# Substitutions at an antibody interface with a bacterial HMA domain

The antibody Fv studied here covered a helix and a neighboring strand of an HMA domain-containing protein from Pseudomonadota, along with nearby loops. This surface offered hydrophobic patches, charged side chains and exposed backbone.

Target sequence: MPTTTLVITGMQSDDCLRTVMNAIQDLPCIGYVDVSMTTGEATIEHTPMVSEGDIRAAIEGAGFPTK

Starting Fv: VH: QVQLVQSGAEVKKPGSSVKVSCKASGGSVSDDNIGWVRQAPGQGLEWVGSVFAFFDKINYARKFQGRVTITADKSSNIAYMELTSLRFEDTAVYYCARQKRYRVSDNSGGPSYIIDVWGQGTTVTVSS VL: QSALTQPPSASGSPGQSVTISCTGTYNDIGDYDHVSWYQQHAGKVPKLMIFEVSLRPSGVPDRFSGSKSGNTASLTVSGLQAEDEADYYCSSTNINTDRIVFGGGTKLTVL

Predicted structure:
């Protein structure tokens, strides 16, 4: 099962979390999203139709660097 | 942007079956979690079931178990809901929808589903 | 019976705040942890207004807010406007069965 694990940096408020979740929500082919604002860790289950690069680009396009 | 377009209205007799289609554009029905929700006239929303074909995950509401089959055809990019042994109370608008599962692990509790894209609905009328 | 109970109606005057409740009635409460809220105008498809108890999708005004206390989730509509007149549904996921449940709906009337 394709799973991307990454760290989102710069989330300091509920507004930041909302923005990140909205960016991921707009992607197709996402099965499950688990995000921690405390650690920045995110686990995303998805299909191969969406790459880790696509996920990172969506989050980074919303203003939040990823590791 | 994902859009879901459904087949047209159906009039069916009691005891027959209906198969409603839901075509995706800007996305893939096999690579998304496609759910079905119905709404009888003047009534609330009632979840019917879902399929996430890529992961071989199918789930039906207990009420519909044994009467409903939900599928997704990758080649045509169409999802289907077939409801058999129709009764008068199955008269409703049937929506297909994209479901997503989310969790914020900082919060207490488990994951939840949302429905973020809805088809326009298909009216199914069961009458003699 | 529905595992999520909503009042059948609510009302308020323009500019006021209205709170709509959604209470889990299932005796295994951990099954219905997080709530989403949907708005449906007459003759229209539902629209997601709140997810994960309190998060707003893009384009939803901040006068819509959500909260949870115990097994009761609340949707608050502040600065009530005529366009807020609609049916509102809460929804949750049974974590044991992975099934979605809707509340019975609340008809919000703007006086």
């Amino acid at each position: 099962m394709p799973t991307t694990t990454l760290v989102i940096t710069g989330m300091q408020s509920d507004d930041c979390l909302r923005t990140v979740m909205n960016a991921i929500q707009d992607l197709p082919c996402i099965g499950y999203v688990d995000v921690s604002m405390t650690t920045g860790e995110a686990t995303i289950e998805h299909t191969p139709m969406v790459s880790e690069g696509d996920i990172r680009a969506a989050i980074e396009g919303a203003g939040f660097p990823t590791k | 942007q994902v859009q879901l377009v459904q087949s047209g209205a159906e009039v069916k007799k009691p005891g027959s079956s209906v198969k409603v289609s839901c075509k995706a554009s800007g996305g893939s029905v096999s690579d998304d979690n496609i759910g079905w929700v119905r709404q009888a006239p003047g009534q609330g929303l009632e979840w019917v079931g879902s399929v996430f074909a890529f992961f071989d995950k199918i789930n039906y509401a207990r009420k519909f178990q044994g009467r409903v089959t939900i599928t997704a055809d990758k080649s045509s990019n169409i999802a289907y809901m077939e409801l058999t042994s129709l009764r008068f109370e199955d008269t409703a608008v049937y929506y297909c929808a994209r479901q997503k599962r989310y969790r914020v692990s900082d919060n207490s509790g488990g994951p939840s589903y949302i429905i973020d894209v809805w088809g326009q609905g298909t009216t199914v009328t069961v009458s003699s | 019976q529905s595992a999520l109970t909503q009042p059948p109606s609510a009302s308020g005057s323009p500019g006021q705040s209205v709170t709509i409740s959604c209470t889990g009635t299932y005796n295994d409460i951990g099954d219905y942890d997080h709530v989403s809220w949907y708005q449906q105008h007459a003759g229209k498809v539902p629209k997601l207004m709140i997810f994960e108890v309190s998060l707003r999708p893009s384009g939803v005004p901040d006068r819509f807010s959500g909260s949870k206390s115990g097994n009761t989730a609340s949707l608050t509509v502040s600065g009530l406007q005529a366009e807020d007149e609609a049916d509102y549904y809460c929804s949750s996921t049974n974590i044991n069965t992975d099934r979605i449940v809707f509340g019975g709906g609340t008809k919000l009337t703007v006086l």

Binder residues are marked HC (heavy chain) or LC (light chain), and unmarked residues belong to the target. Numbering is sequential along each chain and follows no antibody scheme. Every structure and binding effect described here was computed, not measured.

At the start, CDR-H3 ran along the target's Y32–V35 strand and touched the helix at L17, M21 and Q25. CDR-H1 and CDR-H2 met the target around C29, T47 and the N-terminus, while CDR-L2 lay against R18 and N22. Each round was compared with the parent sequence, meaning the best design up to that point.

## 1. HC S105→R

HC S105→R left the modelled interaction essentially unchanged and was not kept. This CDR-H3 serine had hydrogen-bonded to the backbone of target V35, which arginine only grazed. The contacts do not explain why that loss cost so little.

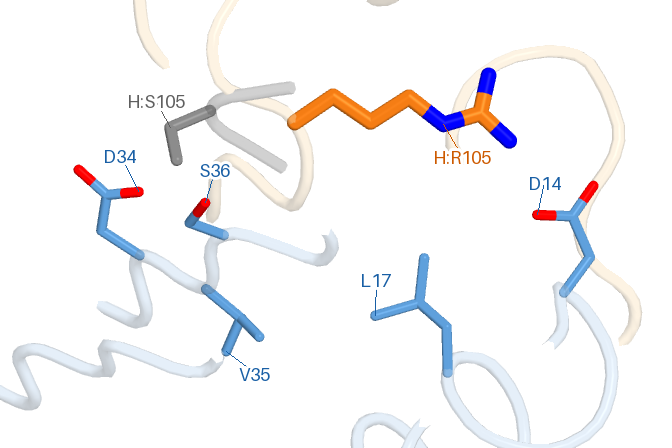
HC S105→R near target D34, V35 and S36, with the old side chain gray, the new one orange and target residues blue. Only one of the repeated predictions is pictured each time, with dashes for its possible hydrogen bonds; the description keeps to bonds found in a majority of the models.

## 2. HC D106→S

HC D106→S was disfavored by the calculation and dropped. The CDR-H3 aspartate had hydrogen-bonded to target S36 and T38 and to the backbone of M37 and T38. A carboxylate suits such a cluster of donors, and serine probably could not replace it, although the variant's placement was too uncertain to tell.

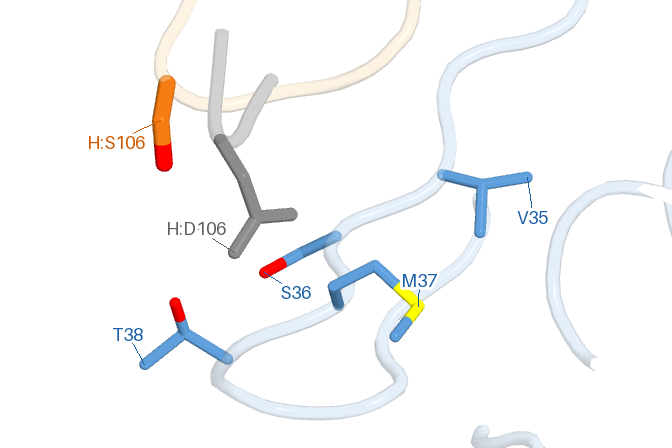
HC D106→S beside target S36, M37 and T38.

## 3. HC N107→R and LC I29→V

With HC N107→R and LC I29→V, the modelled interaction became much stronger, and both entered the parent sequence. HC N107 in CDR-H3 had lacked a steady partner, whereas the longer, positive arginine formed a salt bridge with target D14. LC position 29, in CDR-L1, made no lasting target contact in either form.

Nearby, LC L55 settled against target R18 and LC S58 hydrogen-bonded to D26, while HC Y102 and HC I114 lost some packing. The salt bridge is a plausible cause of the gain, but neither substitution was tested alone.

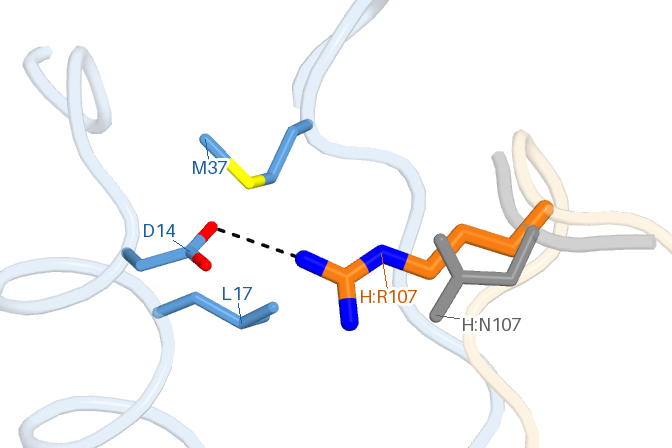
HC N107→R with target D14, L17 and M37.

## 4. HC F52→R and HC Y102→H

The predicted effect of HC F52→R with HC Y102→H was strongly negative, and the parent sequence stayed. HC F52 in CDR-H2 had rested against target G31 and T47, and HC Y102 in CDR-H3 against M21. More polar replacements may have suited these surfaces poorly, but the complex could not be modelled reliably, and the blame cannot be divided.

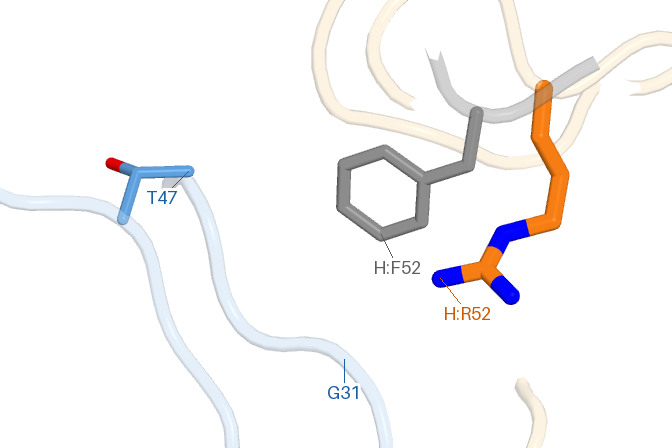
HC F52→R near target G31 and T47.

## 5. HC I114→V

The modelled interface deteriorated with HC I114→V, which was discarded. Both CDR-H3 side chains only brushed target Q25. Elsewhere, HC K100 shifted its packing from Q25 to I30, and LC S58 lost its bond to D26. Removing a methylene may therefore have acted indirectly, through the loop's shape.

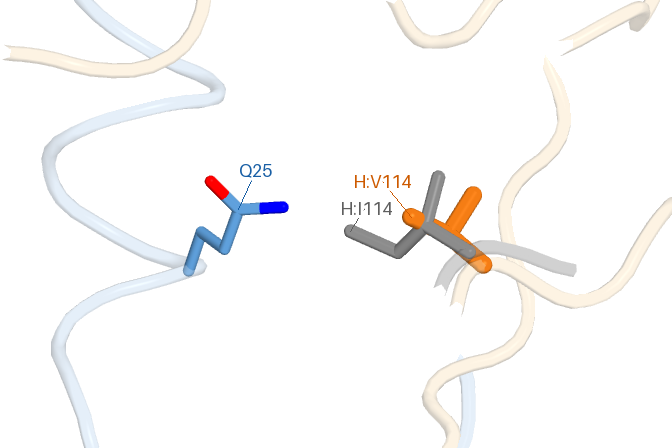
HC I114→V beside target Q25.

## 6. HC R101→L and LC P57→S

HC R101→L together with LC P57→S was roughly neutral in the calculation, so neither was adopted. In CDR-H3, leucine preserved arginine's contact with target Y32 and its backbone bond to V33, though not the one to G31. LC position 57, in CDR-L2, remained marginal to N22. Leucine could plausibly stand in for the aliphatic part of arginine against the ring.

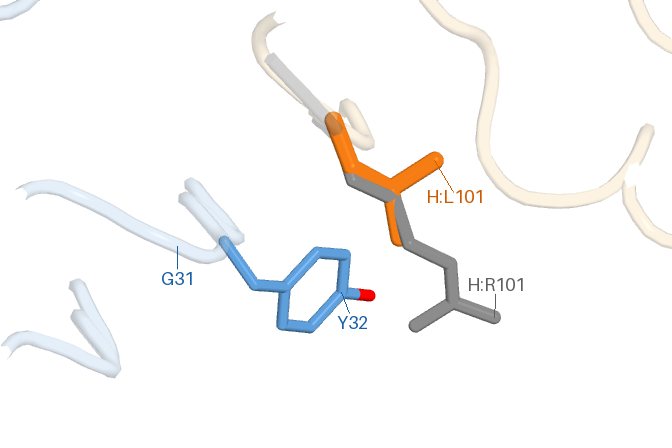
HC R101→L with target G31 and Y32.

## 7. HC D32→R and HC Y102→F

Combining HC D32→R and HC Y102→F made the modelled interaction much weaker, and both were set aside. In CDR-H1, arginine lay against target P28 and lost aspartate's hydrogen bond to the C29 backbone. Phenylalanine retained tyrosine's contact with M21. Exchanging an acceptor for a donor near C29 may have hurt, but the missing tyrosine hydroxyl could also have contributed.

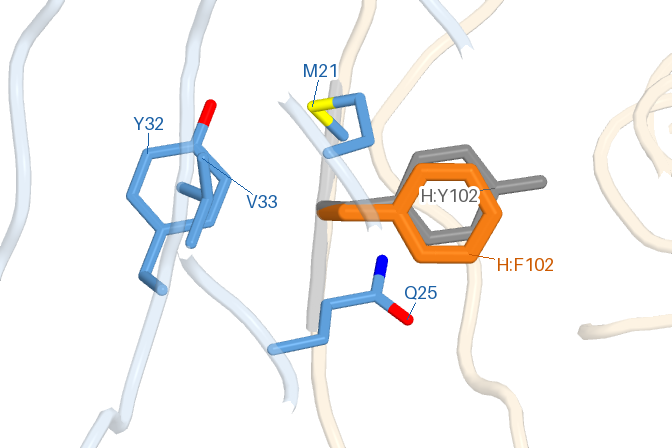
HC Y102→F among target M21, Q25, Y32 and V33.

## 8. HC R103→D and LC S54→V

The calculation strongly disfavored HC R103→D paired with LC S54→V, leaving the parent sequence in place. The CDR-H3 arginine had lain across target Y32 and D34. Aspartate kept the Y32 contact and the backbone bonds to V33 and V35, but put a negative charge beside D34. Repulsion is a reasonable suspect, since LC position 54 in CDR-L2 hardly reached D14 in either form, though this pair did not isolate it.

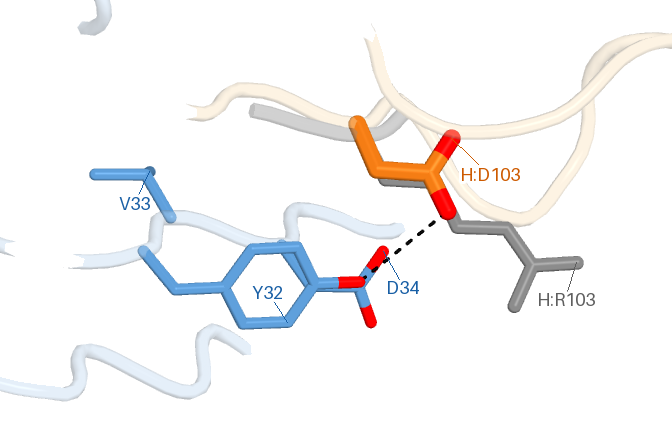
HC R103→D against target Y32, V33 and D34.

## 9. HC F54→L

HC F54→L had a negative predicted effect and was not retained. The CDR-H2 ring had spanned target P2, T47 and P48, while leucine reached only T47. HC D31 and HC D32 also lost their contacts with C29. Aromatic rings stack well against prolines, so the broad ring probably helped seat this whole edge of the interface.

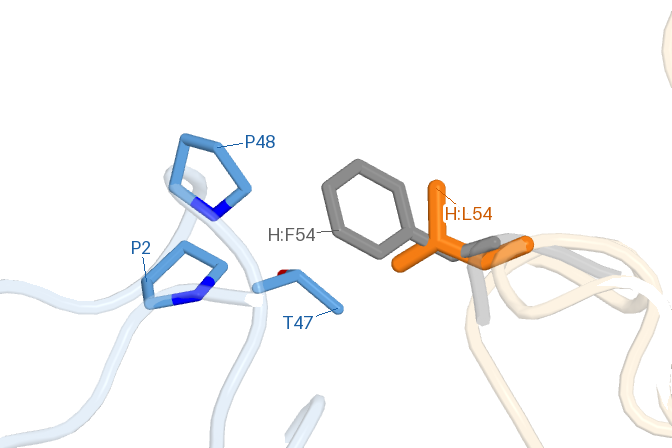
HC F54→L with target P2, T47 and P48.

## 10. HC K100→I and HC D106→H

Under HC K100→I and HC D106→H, the modelled interface deteriorated sharply, and neither went forward. The CDR-H3 lysine had hydrogen-bonded to the backbone of target Q25 and L27, which isoleucine's side chain cannot do. Histidine touched M37 but lost aspartate's hydrogen bonds along S36–T38. Either loss could have mattered, and new backbone bonds from HC R98 apparently did not compensate.

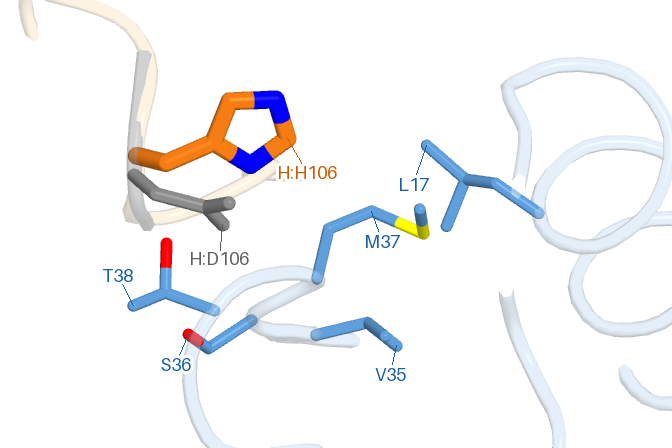
HC D106→H near target S36, M37 and T38.

## 11. HC V104→L

HC V104→L weakened the modelled interaction and was dropped. Valine in CDR-H3 had touched target L17, and leucine reached M21 as well. However, LC L55 lost contact with L17 and R18, suggesting that the larger side chain crowded a patch shared by both chains.

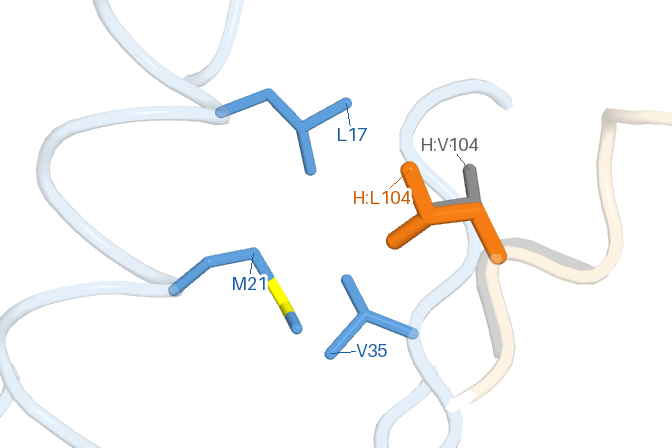
HC V104→L with target L17, M21 and V35.

## 12. HC F54→Y and LC L55→E

For HC F54→Y with LC L55→E, the predicted effect was strongly negative, so the parent sequence stood. Tyrosine kept the ring's contacts with target P2, T47 and P48. In CDR-L2, glutamate gave up leucine's close fit against L17 and R18 and formed no salt bridge in return. A charge beside hydrophobic L17 and acidic D14 may have been costly, although the added tyrosine hydroxyl cannot be cleared.

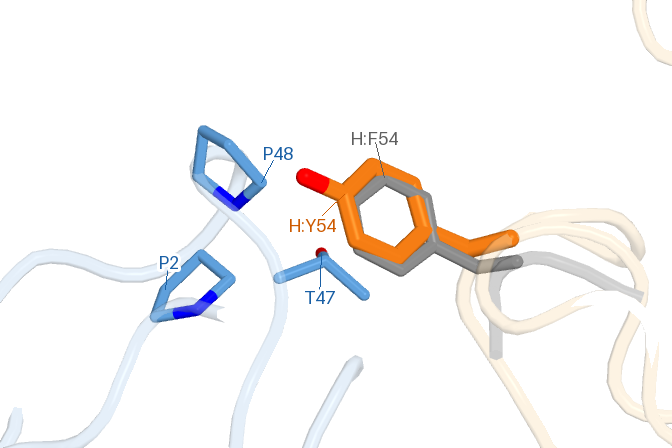
HC F54→Y beside target P2, T47 and P48.

## 13. HC K100→R

HC K100→R was favored by the calculation and joined the parent sequence. Arginine kept lysine's hydrogen bonds to the backbone of target Q25 and L27, added one to I30, and leaned on I30 instead of Q25. Backbone carbonyls are exposed where a helix ends, and the broad guanidinium group probably bridged them better than lysine's amine.

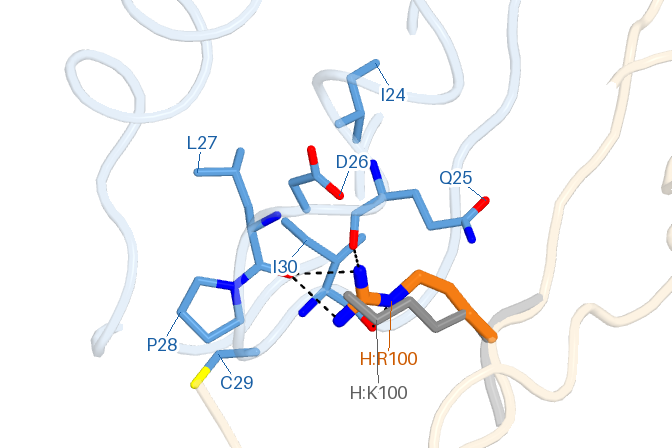
HC K100→R beside the target segment from I24 to I30.

## 14. HC D32→E

The modelled interface improved with HC D32→E, which was also carried forward. Glutamate made the same hydrogen bond to the target C29 backbone, and HC F52 regained a contact with T47 lost in the previous round. The longer side chain may have eased the geometry, though the contacts explain little of the gain.

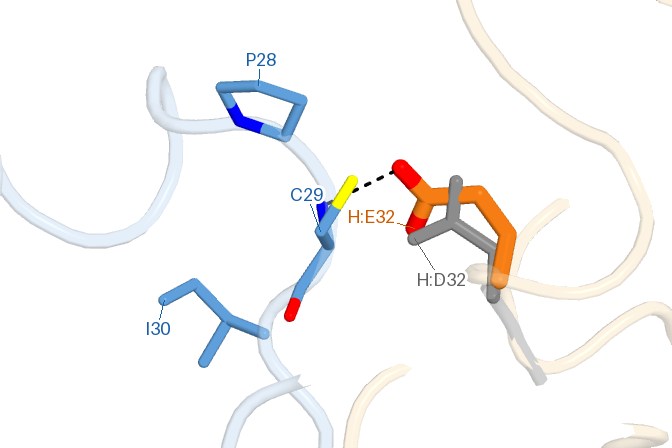
HC D32→E with target P28, C29 and I30.

## 15. HC R103→L

HC R103→L left the modelled interaction far weaker and was rejected. Leucine still lay against target Y32 and D34 and kept the backbone bonds to V33 and V35, although HC F55 and CDR-L2 lost contacts elsewhere. Together with round 8, this suggested that a positive charge near D34 mattered, even without a modelled salt bridge.

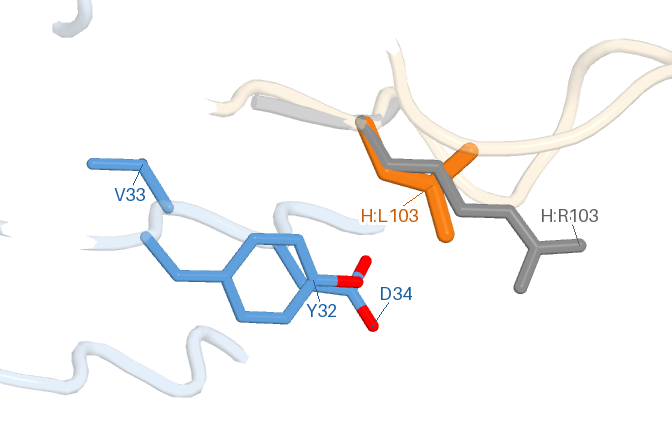
HC R103→L against target Y32, V33 and D34.

## 16. HC R101→Y and HC D106→S

HC R101→Y plus HC D106→S was heavily disfavored by the calculation, and neither was kept. Tyrosine preserved arginine's contacts with target Y32 and V33. Serine still bonded to the M37 backbone but lost aspartate's hydrogen bonds to S36 and T38. It had been disfavored alone in round 2, so it probably bore part of the cost.

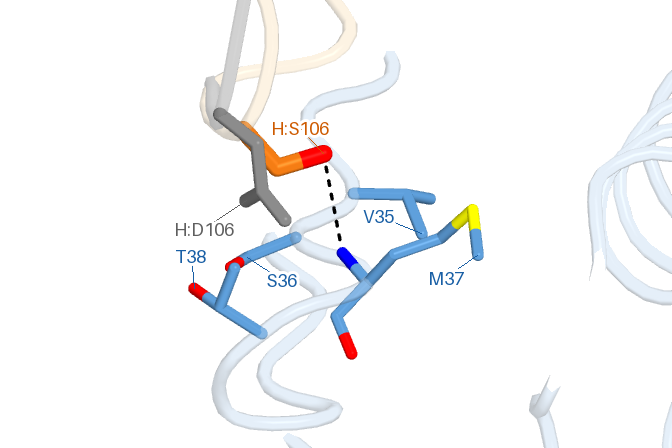
HC D106→S with the target segment from V35 to T38.

## 17. HC Y102→F

On its own, HC Y102→F had a negative predicted effect and was not adopted. Phenylalanine extended tyrosine's contact with target M21 to Q25 and V33, while HC F55, HC D106 and HC I114 lost some packing. The hydroxyl had no modelled bond to the target, so the contacts leave its role unclear. This substitution may also have accounted for part of the decline in round 7.

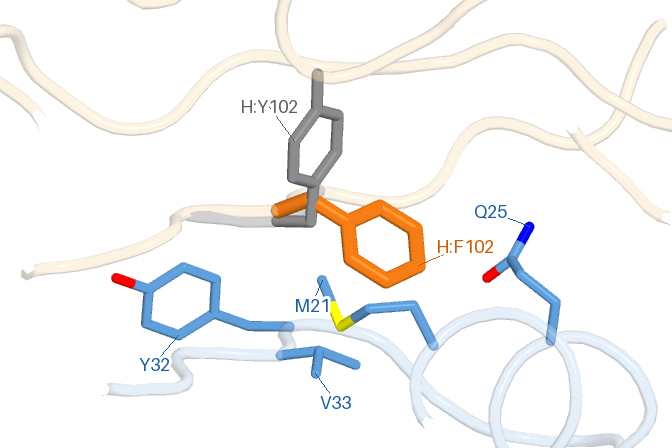
HC Y102→F with target M21, Q25, Y32 and V33.

## The resulting design

The best design carried HC D32→E, HC K100→R, HC N107→R and LC I29→V. Its interface was modelled with confidence, and the calculation strongly favored it over the starting Fv.

Final Fv: VH: QVQLVQSGAEVKKPGSSVKVSCKASGGSVSDENIGWVRQAPGQGLEWVGSVFAFFDKINYARKFQGRVTITADKSSNIAYMELTSLRFEDTAVYYCARQRRYRVSDRSGGPSYIIDVWGQGTTVTVSS VL: QSALTQPPSASGSPGQSVTISCTGTYNDVGDYDHVSWYQQHAGKVPKLMIFEVSLRPSGVPDRFSGSKSGNTASLTVSGLQAEDEADYYCSSTNINTDRIVFGGGTKLTVL

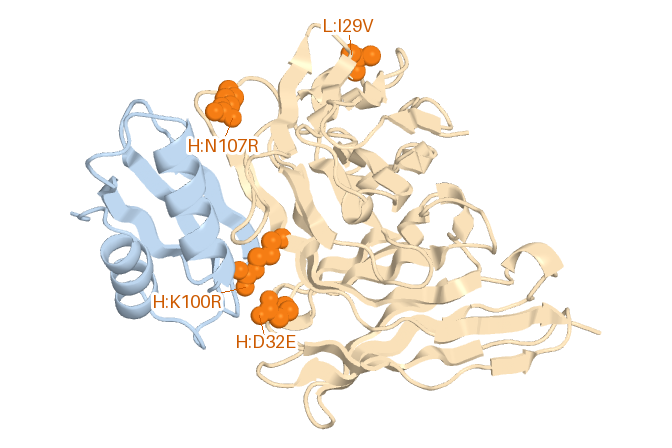
The final complex, with the target pale blue, the binder pale orange and side chains that differ from the start as orange spheres.

## What this target wants from a binder

The predictions favor a CDR-H3 that pairs its backbone with target V33 and V35 and sets polar side chains around that strand. These are arginine at HC 100 for the carbonyls at the helix end, arginine at HC 103 beside D34, and aspartate at HC 106 for S36–T38. Arginine at HC 107 facing D14 and leucine at LC 55 against the helix also appear useful, on evidence from paired substitutions.

The calculations further favor glutamate at HC 32 for the C29 backbone, phenylalanine at HC 54 against P2 and P48, tyrosine at HC 102 on M21, compact valine at HC 104 on L17, and isoleucine at HC 114. HC 105 tolerated arginine, and HC 101 appeared to tolerate leucine.

The predictions argue against removing the charge at HC 103 or HC 106, shrinking HC 54 and, more tentatively, placing charges at HC 52 or LC 55. Extra packing alone was a poor guide: at HC 102 and HC 104, side chains that touched more of the target gave weaker modelled interactions.